Target, an Imm-5-like domain-containing protein from Bacilli: MELVLEHLPQGKLARWAMKMASSFIALIDVEDEFEKQKFLTQVREVFQARLDGRASAYELRKAGFLANKLSQQAQSQIGKYAARVFAQAVATGHMRGHAIVAADYAIKVRNLQSPDDLQLAVKERERQIELASAFIRSGKETL

Starting design, a 66-residue minibinder: DELDELREFMMFRAEFIYLRDNGKIGEISDEMLSYMKEHPSKFRRGVFIDEDDPDFLDALERVLSR

Predicted complex (target, then binder):
């Protein structure tokens, strides 16, 4: 039985992943916050261009490498994995398999924030599911 | 209901990640183990690869063999 997320059109799946990932951007702890915002602006512009059909999958994949640089520059493990949530969400714009990986890295972030705290992990997954249900319902209405 | 099936899968997958990240794989419940054995392909989808712990699939297969 296939995942319902894998049935969403790639554009909707990518938008879901990026909206889910937006909650983690503030956790990306780099020394140079100005450079972080510059990278985020560049990546977001390419991501939107991809969704609009103005950028290729290859161009978005290259922008995903820029997002990975944030994980290398993060000062903490929480920041590193928060940057990976974002990078995987970006990559969903060119390959669907990245969406569940982004969602799973988000659970890793919560486990790092509060070890042995099942309820925090559960709350994060519930947030993801509620967001996904909105995208699923929206897709039915537009069809 | 497809949304109910999505919720069930996503919640069990999150609990698996929680147990592994906290060194508690031995505490997996009988209910969760039964679900994973009934739906092993769902847990193999969307490989979760952690640079510091690349053994997600190995952990999954060990649990499934129990």
């Amino acid at each position: 039985m296939e995942l319902v997320l894998e049935h969403l059109p790639q554009g909707k799946l990518a938008r879901w992943a990026m909206k889910m990932a937006s909650s983690f951007i503030a956790l990306i702890d780099v020394e140079d916050e100005f450079e972080k915002q510059k990278f985020l602006t560049q990546v977001r512009e390419v991501f939107q261009a991809r969704l609009d059909g103005r950028a290729s999958a290859y161009e978005l994949r290259k922008a995903g490498f820029l997002a990975n640089k944030l994980s290398q520059q993060a000062q903490s493990q929480i920041g590193k994995y928060a940057a990976r949530v974002f990078a995987q969400a970006v990559a969903t714009g060119h390959m669907r398999g990245h969406a569940i990986v982004a969602a799973d890295y988000a659970i890793k972030v919560r486990n790092l924030q509060s070890p042995d705290d099942l309820q925090l992990a559960v709350k994060e997954r519930e947030r993801q599911i509620e967001l996904a249900s909105a995208f699923i319902r929206s897709g039915k209405e537009t069809l | 209901d497809e949304l109910d099936e999505l919720r069930e899968f996503m919640m069990f997958r999150a609990e698996f990640i929680y147990l592994r990240d906290n060194g508690k794989i031995g505490e997996i419940s009988d209910e969760m183990l039964s679900y994973m054995k009934e739906h092993p392909s769902k847990f193999r989808r969307g490989v979760f690869i952690d640079e510091d712990d690349p053994d997600f699939l190995d952990a999954l297969e060990r649990v499934l063999s129990r």

The site is mostly helical. The binder's first helix lies across target residues from Ile100 to Ser133, including the loop around Asp116. Its third helix meets the target's N-terminus, and a following loop reaches target Tyr81, Arg84 and Tyr105. All structures here are models, and every effect on binding is a prediction drawn from them, not a measurement. Each mutant is built on the current lead, the best design so far, and compared with it.

What does p.Asn22Arg/p.Lys42Tyr/p.Asp52Glu do to the starting design? Binder Asn22 hydrogen-bonds to the backbone of target Asp116, Lys42 touches target Met1, and loop residue Asp52 engages target Lys80 and Tyr81.

Result: The mutant ranks lower. Arg22 bonds instead to the target backbone at Asn111 and Pro115, Tyr42 reaches target Met1 and Leu3, and Glu52 pairs with target Arg84. No single mutation can be blamed.

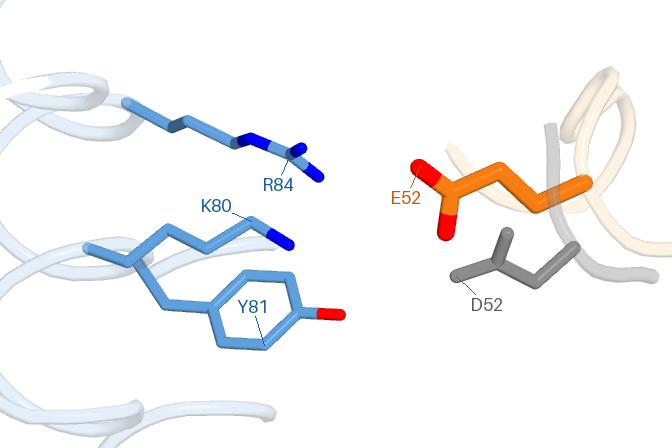
The p.Asp52Glu site by target Lys80, Tyr81 and Arg84, with the old binder laid onto the new pose (old side chain gray, new orange, target residues blue). The close-ups each come from a single predicted structure, whose polar contacts are dashed; the text goes by what most predictions agree on, which may be fewer bonds.

Binder Met11, in the first helix, lies against target Val122, Arg125, Glu126 and Ile129. How does p.Met11Leu fare?

Result: It is expected to be a weaker binder. Leucine keeps only target Arg125 and Ile129, probably because it lacks methionine's reach.

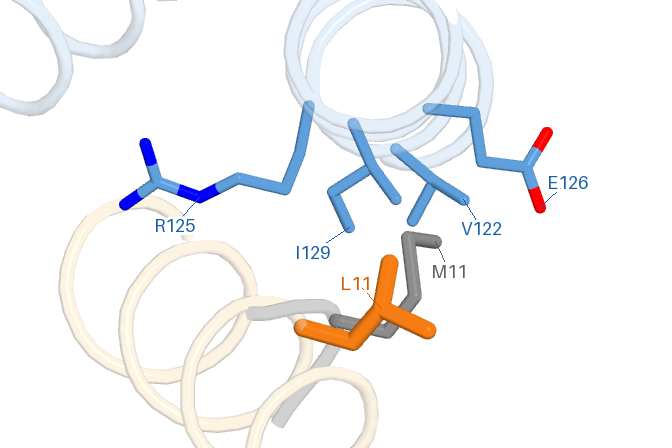
Binder p.Met11Leu beside target Val122, Arg125, Glu126 and Ile129.

In the same helix, binder Arg7 rests on target Ile129. What follows from p.Arg7Glu?

Result: The mutation is predicted to impair binding severely, and no reliable pose emerges. A negative charge near target Glu126 and Glu130 is plausibly repelled.

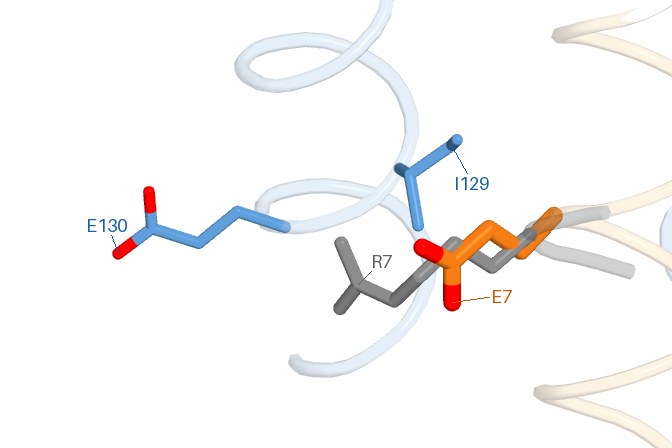
Binder p.Arg7Glu near target Ile129 and Glu130.

What about p.Met11Leu/p.Val47Ala/p.Asp50Met? Binder Met11 has the contacts just described. In the loop, Val47 grazes target Val101, while Asp50 hydrogen-bonds to target Tyr81 and forms salt bridges with Arg84 and Lys108.

Result: This mutant ranks higher and becomes the current lead, carrying all three mutations forward. Leu11 touches target Arg125, Glu126 and Ile129, and Ala47 makes no lasting contact. Met50 settles on target Val101, as does binder Ile49. Since Leu11 alone ranked lower, the gain probably comes from the loop, perhaps through nonpolar packing, though its mutations are not separated.

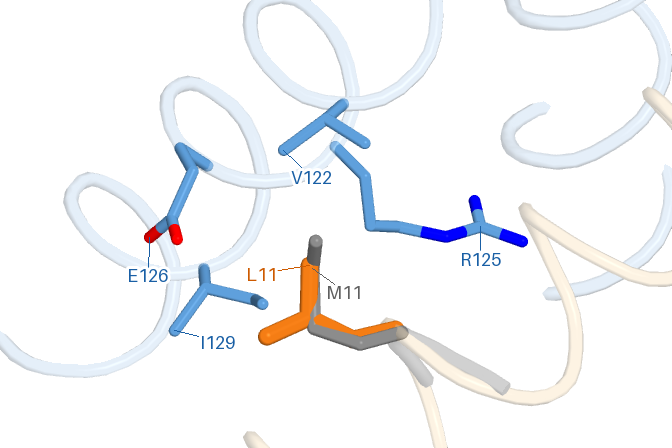
Binder p.Met11Leu with target Val122, Arg125, Glu126 and Ile129.

Binder Ile49 now sits against target Gly97, His98 and Val101. What is the effect of p.Ile49Leu?

Result: It is predicted to improve binding and joins the lead. Leucine trades target Val101 for Met95, and binder Asp52 gains contact with target Tyr105. Moving the side-chain branch away from the backbone may let the loop settle better.

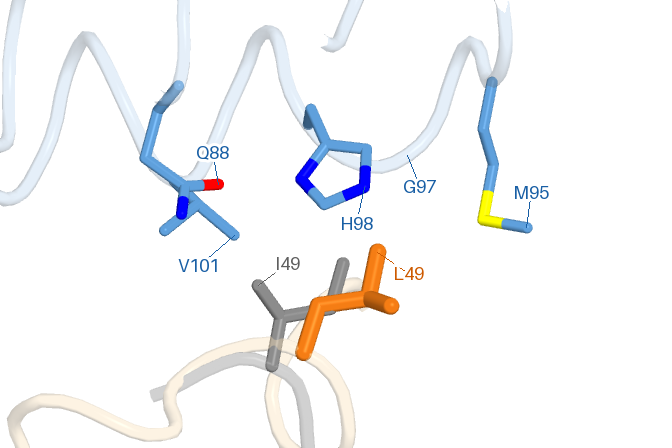
Binder p.Ile49Leu among target Gln88, Met95, Gly97, His98 and Val101.

Binder Asp21, late in the first helix, forms a salt bridge with target Lys108 and a hydrogen bond with Asn111. How does p.Asp21Glu compare?

Result: It ranks lower. The salt bridge survives, but the hydrogen bond to target Asn111 is lost, suggesting that the shorter acid is better placed to serve both partners.

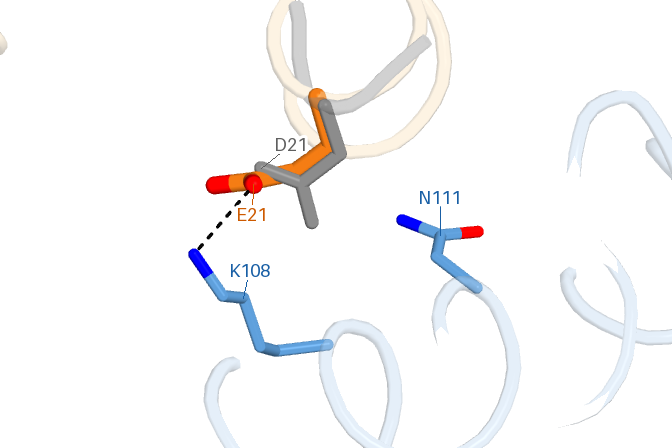
Binder p.Asp21Glu facing target Lys108 and Asn111.

Where does p.Leu3Phe/p.Asn22Gln/p.Leu49Phe rank? Binder Leu3, early in the first helix, touches target Ser133, Asn22 bonds to the backbone of target Asp116, and Leu49 covers target Met95, Gly97 and His98.

Result: It is roughly level with the lead, which stays. Phe3 adds target Ile136, Gln22 keeps the backbone bond, and Phe49 retains leucine's partners. Each may be tolerated, or their effects may cancel.

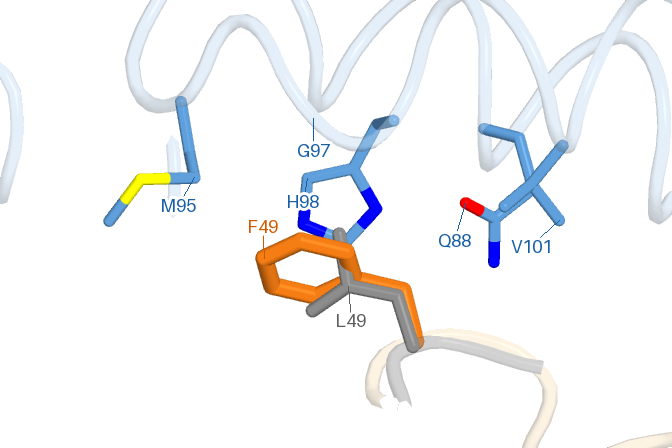
Binder p.Leu49Phe among target Gln88, Met95, Gly97, His98 and Val101.

Binder Ala14, midway along the first helix, nestles against target Ile107 and Arg125. What happens with p.Ala14Lys?

Result: The mutant is expected to be a much weaker binder. The pose changes and Lys14 finds no steady partner. A long, positive side chain probably cannot fit this close to the target, especially beside an arginine.

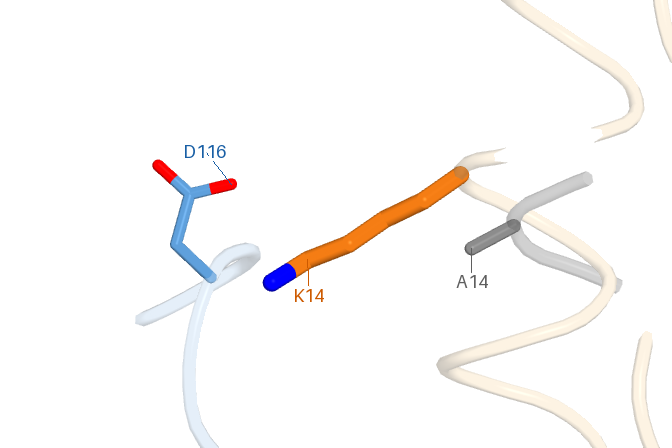
The p.Ala14Lys site and target Asp116, with the old binder laid onto the new pose.

Just past the first helix, binder Lys24 forms a salt bridge with target Asp116. What does p.Lys24Tyr do?

Result: It ranks far lower, without a dependable pose. Tyrosine cannot supply the positive charge, so this pairing may be an important anchor.

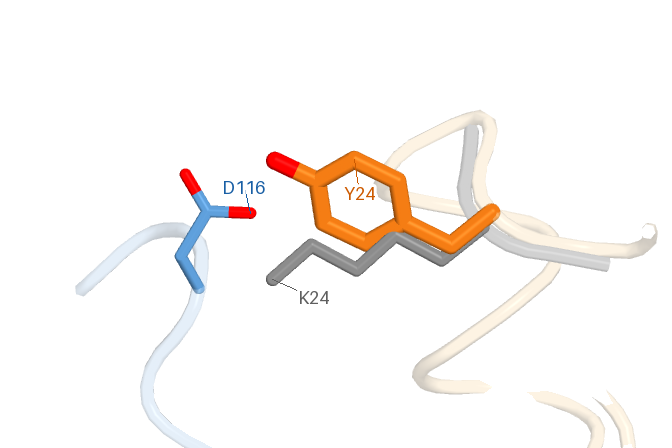
Binder p.Lys24Tyr near target Asp116, with the mutant laid onto the earlier design's pose.

Binder Tyr18, in the first helix, lies on target Asp116, Asp117, Leu118 and Ala121. How does p.Tyr18Phe perform?

Result: Predicted binding is about unchanged, and Tyr18 stays. Phenylalanine keeps the same partners, implying that the ring matters more than the hydroxyl.

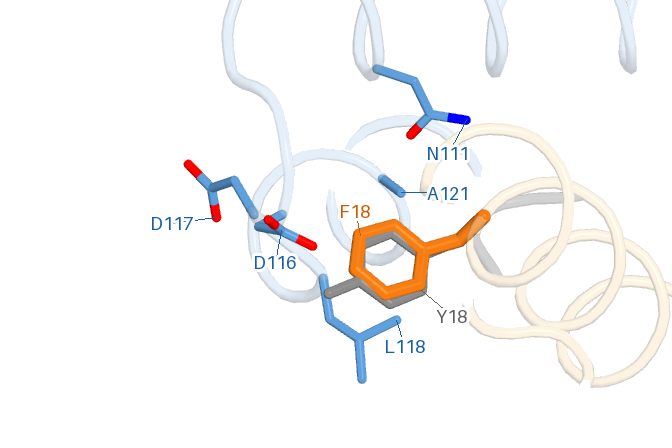
Binder p.Tyr18Phe beside target Asn111, Asp116, Asp117, Leu118 and Ala121.

Near the start of that helix, binder Leu6 touches target Val4. What comes of p.Leu6Ile?

Result: The two rank about equally, so the lead is retained. Isoleucine touches target Leu3 as well as Val4, and either aliphatic shape seems to suit this nonpolar patch.

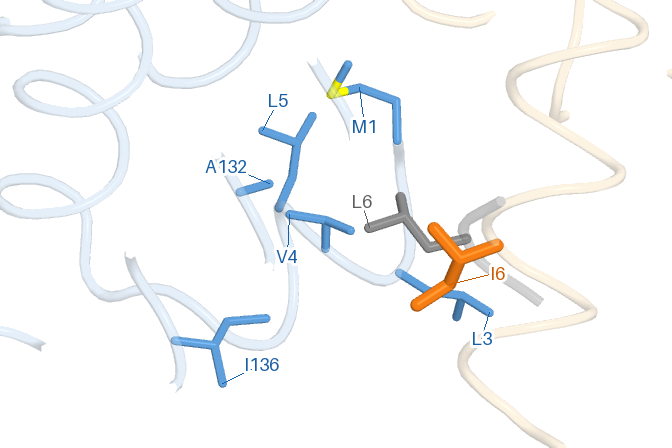
Binder p.Leu6Ile with target Met1, Leu3, Val4, Leu5, Ala132 and Ile136.

How does p.Arg7Tyr/p.Ala14Val/p.Tyr18Phe compare? In the current lead, binder Arg7 pairs with target Glu126 and rests on Ile129, Ala14 meets target Ile107 and Arg125, and Tyr18 covers the target's Asp116 loop and Ala121.

Result: A large loss of binding is predicted. Tyr7 has no stable contact, Val14 additionally touches target Ala121 and Val122, and Phe18 loses Ala121. Binder Met10 also loses its backbone hydrogen bond to target Arg125. Phe18 was neutral alone, so the lost salt bridge and extra bulk at 14 are the likelier causes.

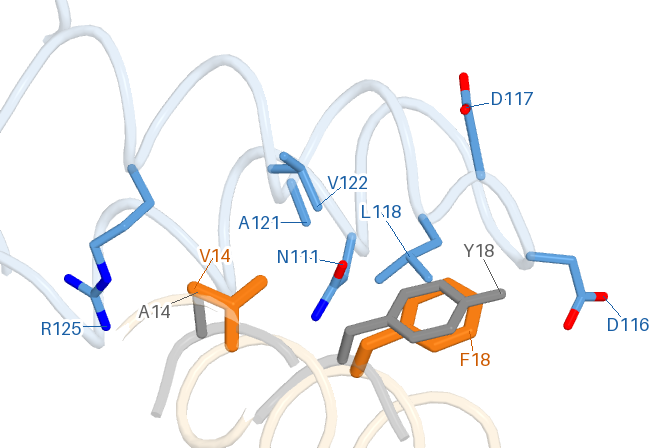
Binder p.Tyr18Phe and p.Ala14Val beside target Asn111, Asp116, Leu118, Ala121, Val122 and Arg125.

What is the effect of p.Leu6Tyr/p.Arg7Tyr/p.Arg13Met, all in the first helix? Binder Leu6 touches target Val4, and Arg7 holds target Glu126 and Ile129. Arg13 lies on target Ile100 and pairs with Asp104, though close to the like-charged Arg125.

Result: The mutant ranks far lower and cannot be placed with confidence. Removing both arginines' salt bridges is a plausible cause, but the ring at 6 could also contribute.

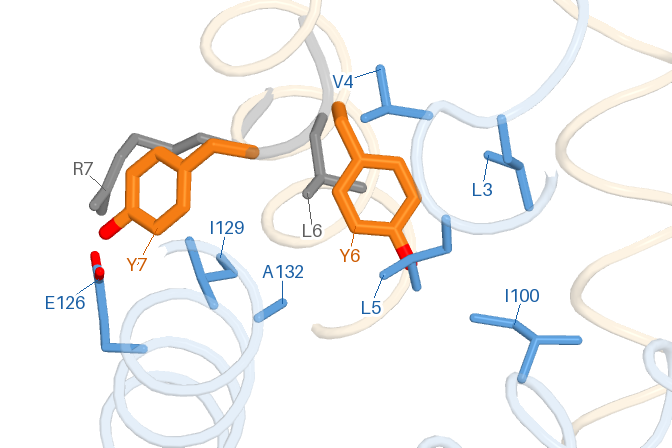
Binder p.Arg7Tyr and p.Leu6Tyr near target Leu3, Val4, Leu5, Ile100, Glu126 and Ile129, with the mutant laid onto the earlier design's pose.

Binder Leu49 spans target Met95, Gly97 and His98. What does p.Leu49Tyr bring?

Result: No clear difference in binding is expected, and Leu49 remains. Tyrosine meets the same residues, so the spot appears to have room for a ring without rewarding it.

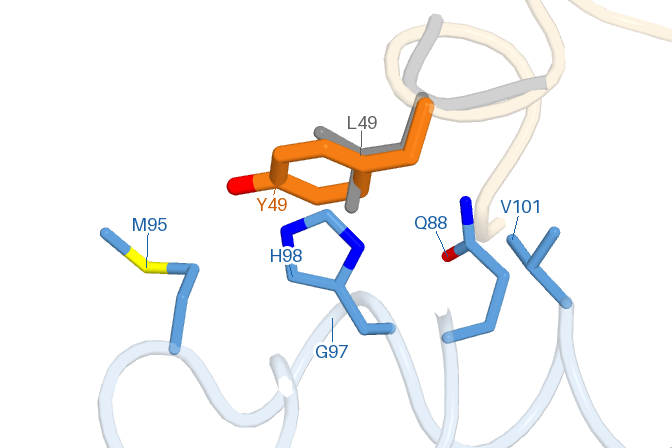
Binder p.Leu49Tyr among target Gln88, Met95, Gly97, His98 and Val101.

Binder Lys42, in the third helix, has no persistent target contact in the current lead. How does p.Lys42Leu fare?

Result: It is expected to be a stronger binder and takes over as the lead. Leucine packs against target Leu3, probably covering nonpolar surface that suited a charged side chain poorly.

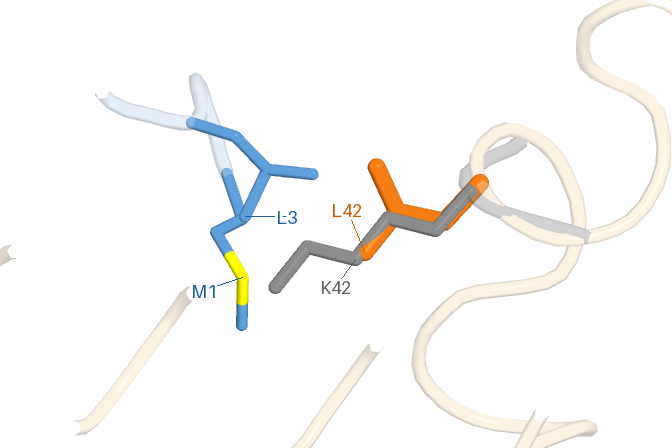
Binder p.Lys42Leu by target Met1 and Leu3.

Binder Arg7 still engages target Glu126 and Ile129. What follows from p.Arg7Met?

Result: The mutation is predicted to impair binding. Methionine keeps the contact with target Ile129 but cannot form the salt bridge. Since glutamate cost far more, both packing and charge appear to count here.

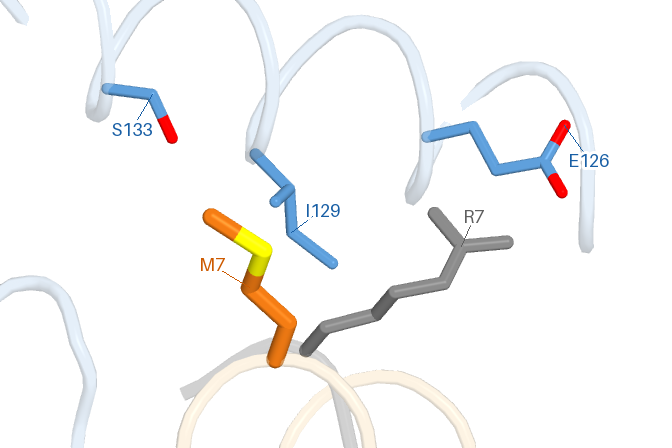
Binder p.Arg7Met beside target Glu126, Ile129 and Ser133.

Binder Leu11 lies against target Arg125, Glu126 and Ile129. Where does p.Leu11Ile rank?

Result: It is on a par with the lead, which keeps Leu11. Isoleucine loses target Glu126 but retains Arg125 and Ile129, which may be enough in this background.

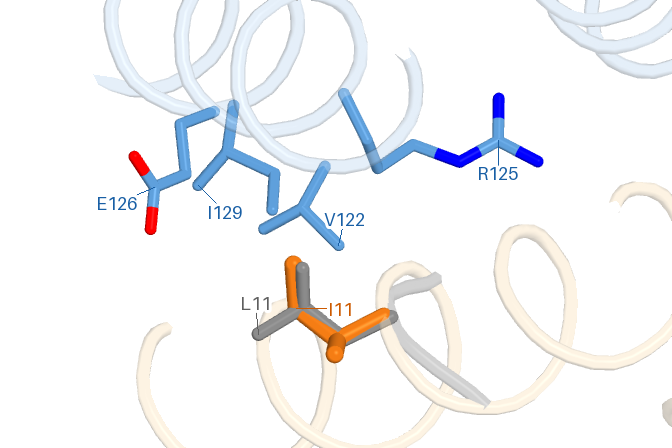
Binder p.Leu11Ile beside target Val122, Arg125, Glu126 and Ile129.

In the loop, binder Met50 now stretches across target Val101, Asp104 and Tyr105. What does p.Met50Val do?

Result: A weaker binder is expected. Valine reaches only target Val101, and binder Asp52 loses its backbone hydrogen bonds to target Tyr81 and Tyr105. Methionine's length probably helps seat the loop.

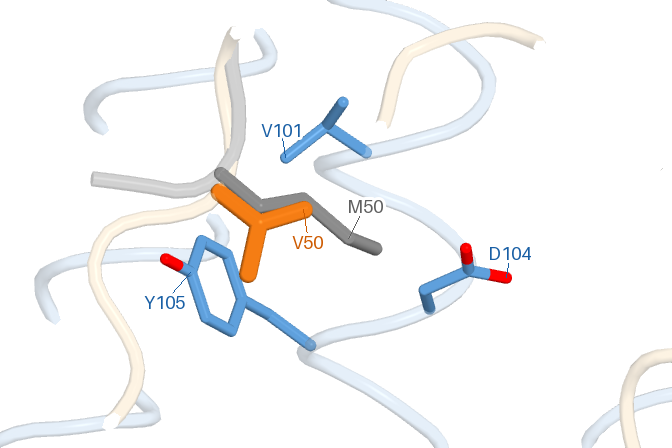
Binder p.Met50Val facing target Val101, Asp104 and Tyr105.

At the end of the first helix, binder Asn22 touches target Asp116 and hydrogen-bonds to its backbone. How does p.Asn22Asp compare?

Result: It ranks far lower and yields no trustworthy pose. Aspartate lacks the amide's hydrogen-bond donor and brings negative charge toward target Asp116 and Asp117. Both probably hurt, consistent with glutamine keeping the bond earlier.

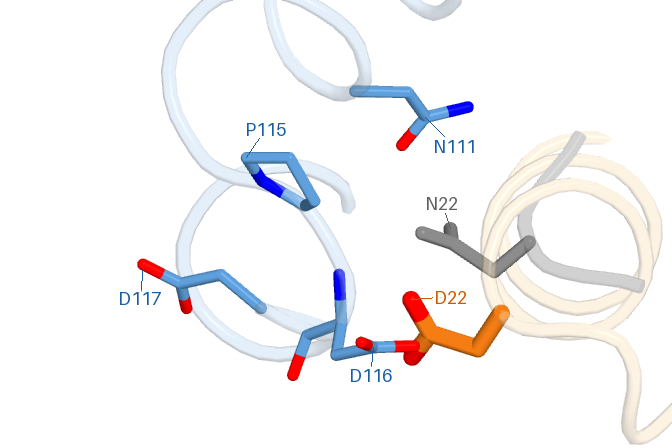
Binder p.Asn22Asp near target Asn111, Pro115, Asp116 and Asp117, with the mutant laid onto the earlier design's pose.

The best design overall is p.Met11Leu/p.Lys42Leu/p.Val47Ala/p.Ile49Leu/p.Asp50Met. It ranks far higher than the start, and its interface is modelled with confidence.

Final sequence: DELDELREFMLFRAEFIYLRDNGKIGEISDEMLSYMKEHPSLFRRGAFLMEDDPDFLDALERVLSR

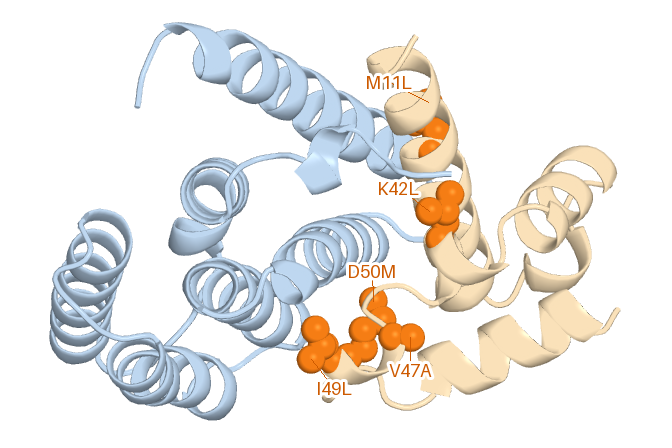
The whole final complex, with the target pale blue, the binder pale orange and side chains that differ from the start as orange spheres.

For this target, the predictions favor a first helix that combines close packing with matched polar groups. Binder Arg7 suits target Glu126 and Ile129, Asp21 suits target Lys108 and Asn111, and Lys24 and an amide at 22 suit the target's Asp116 loop. Binder Arg13 pairs with target Asp104, though it is never tested alone. Among these sit Met10 and Ile17, both unvaried, along with aliphatic side chains at 6 and 11, a small alanine at 14 and an aromatic ring at 18.

Beyond that helix, the models favor nonpolar side chains on the binder: leucine at 42 against target Leu3, leucine or a ring at 49 by target Met95 and His98, and a long methionine at 50 across target Val101 and Tyr105. They argue against acids at binder positions 7 and 22, loss of the positive charge at 7 or 24, a long charged residue at 14, a longer acid at 21 and a short branched residue at 50.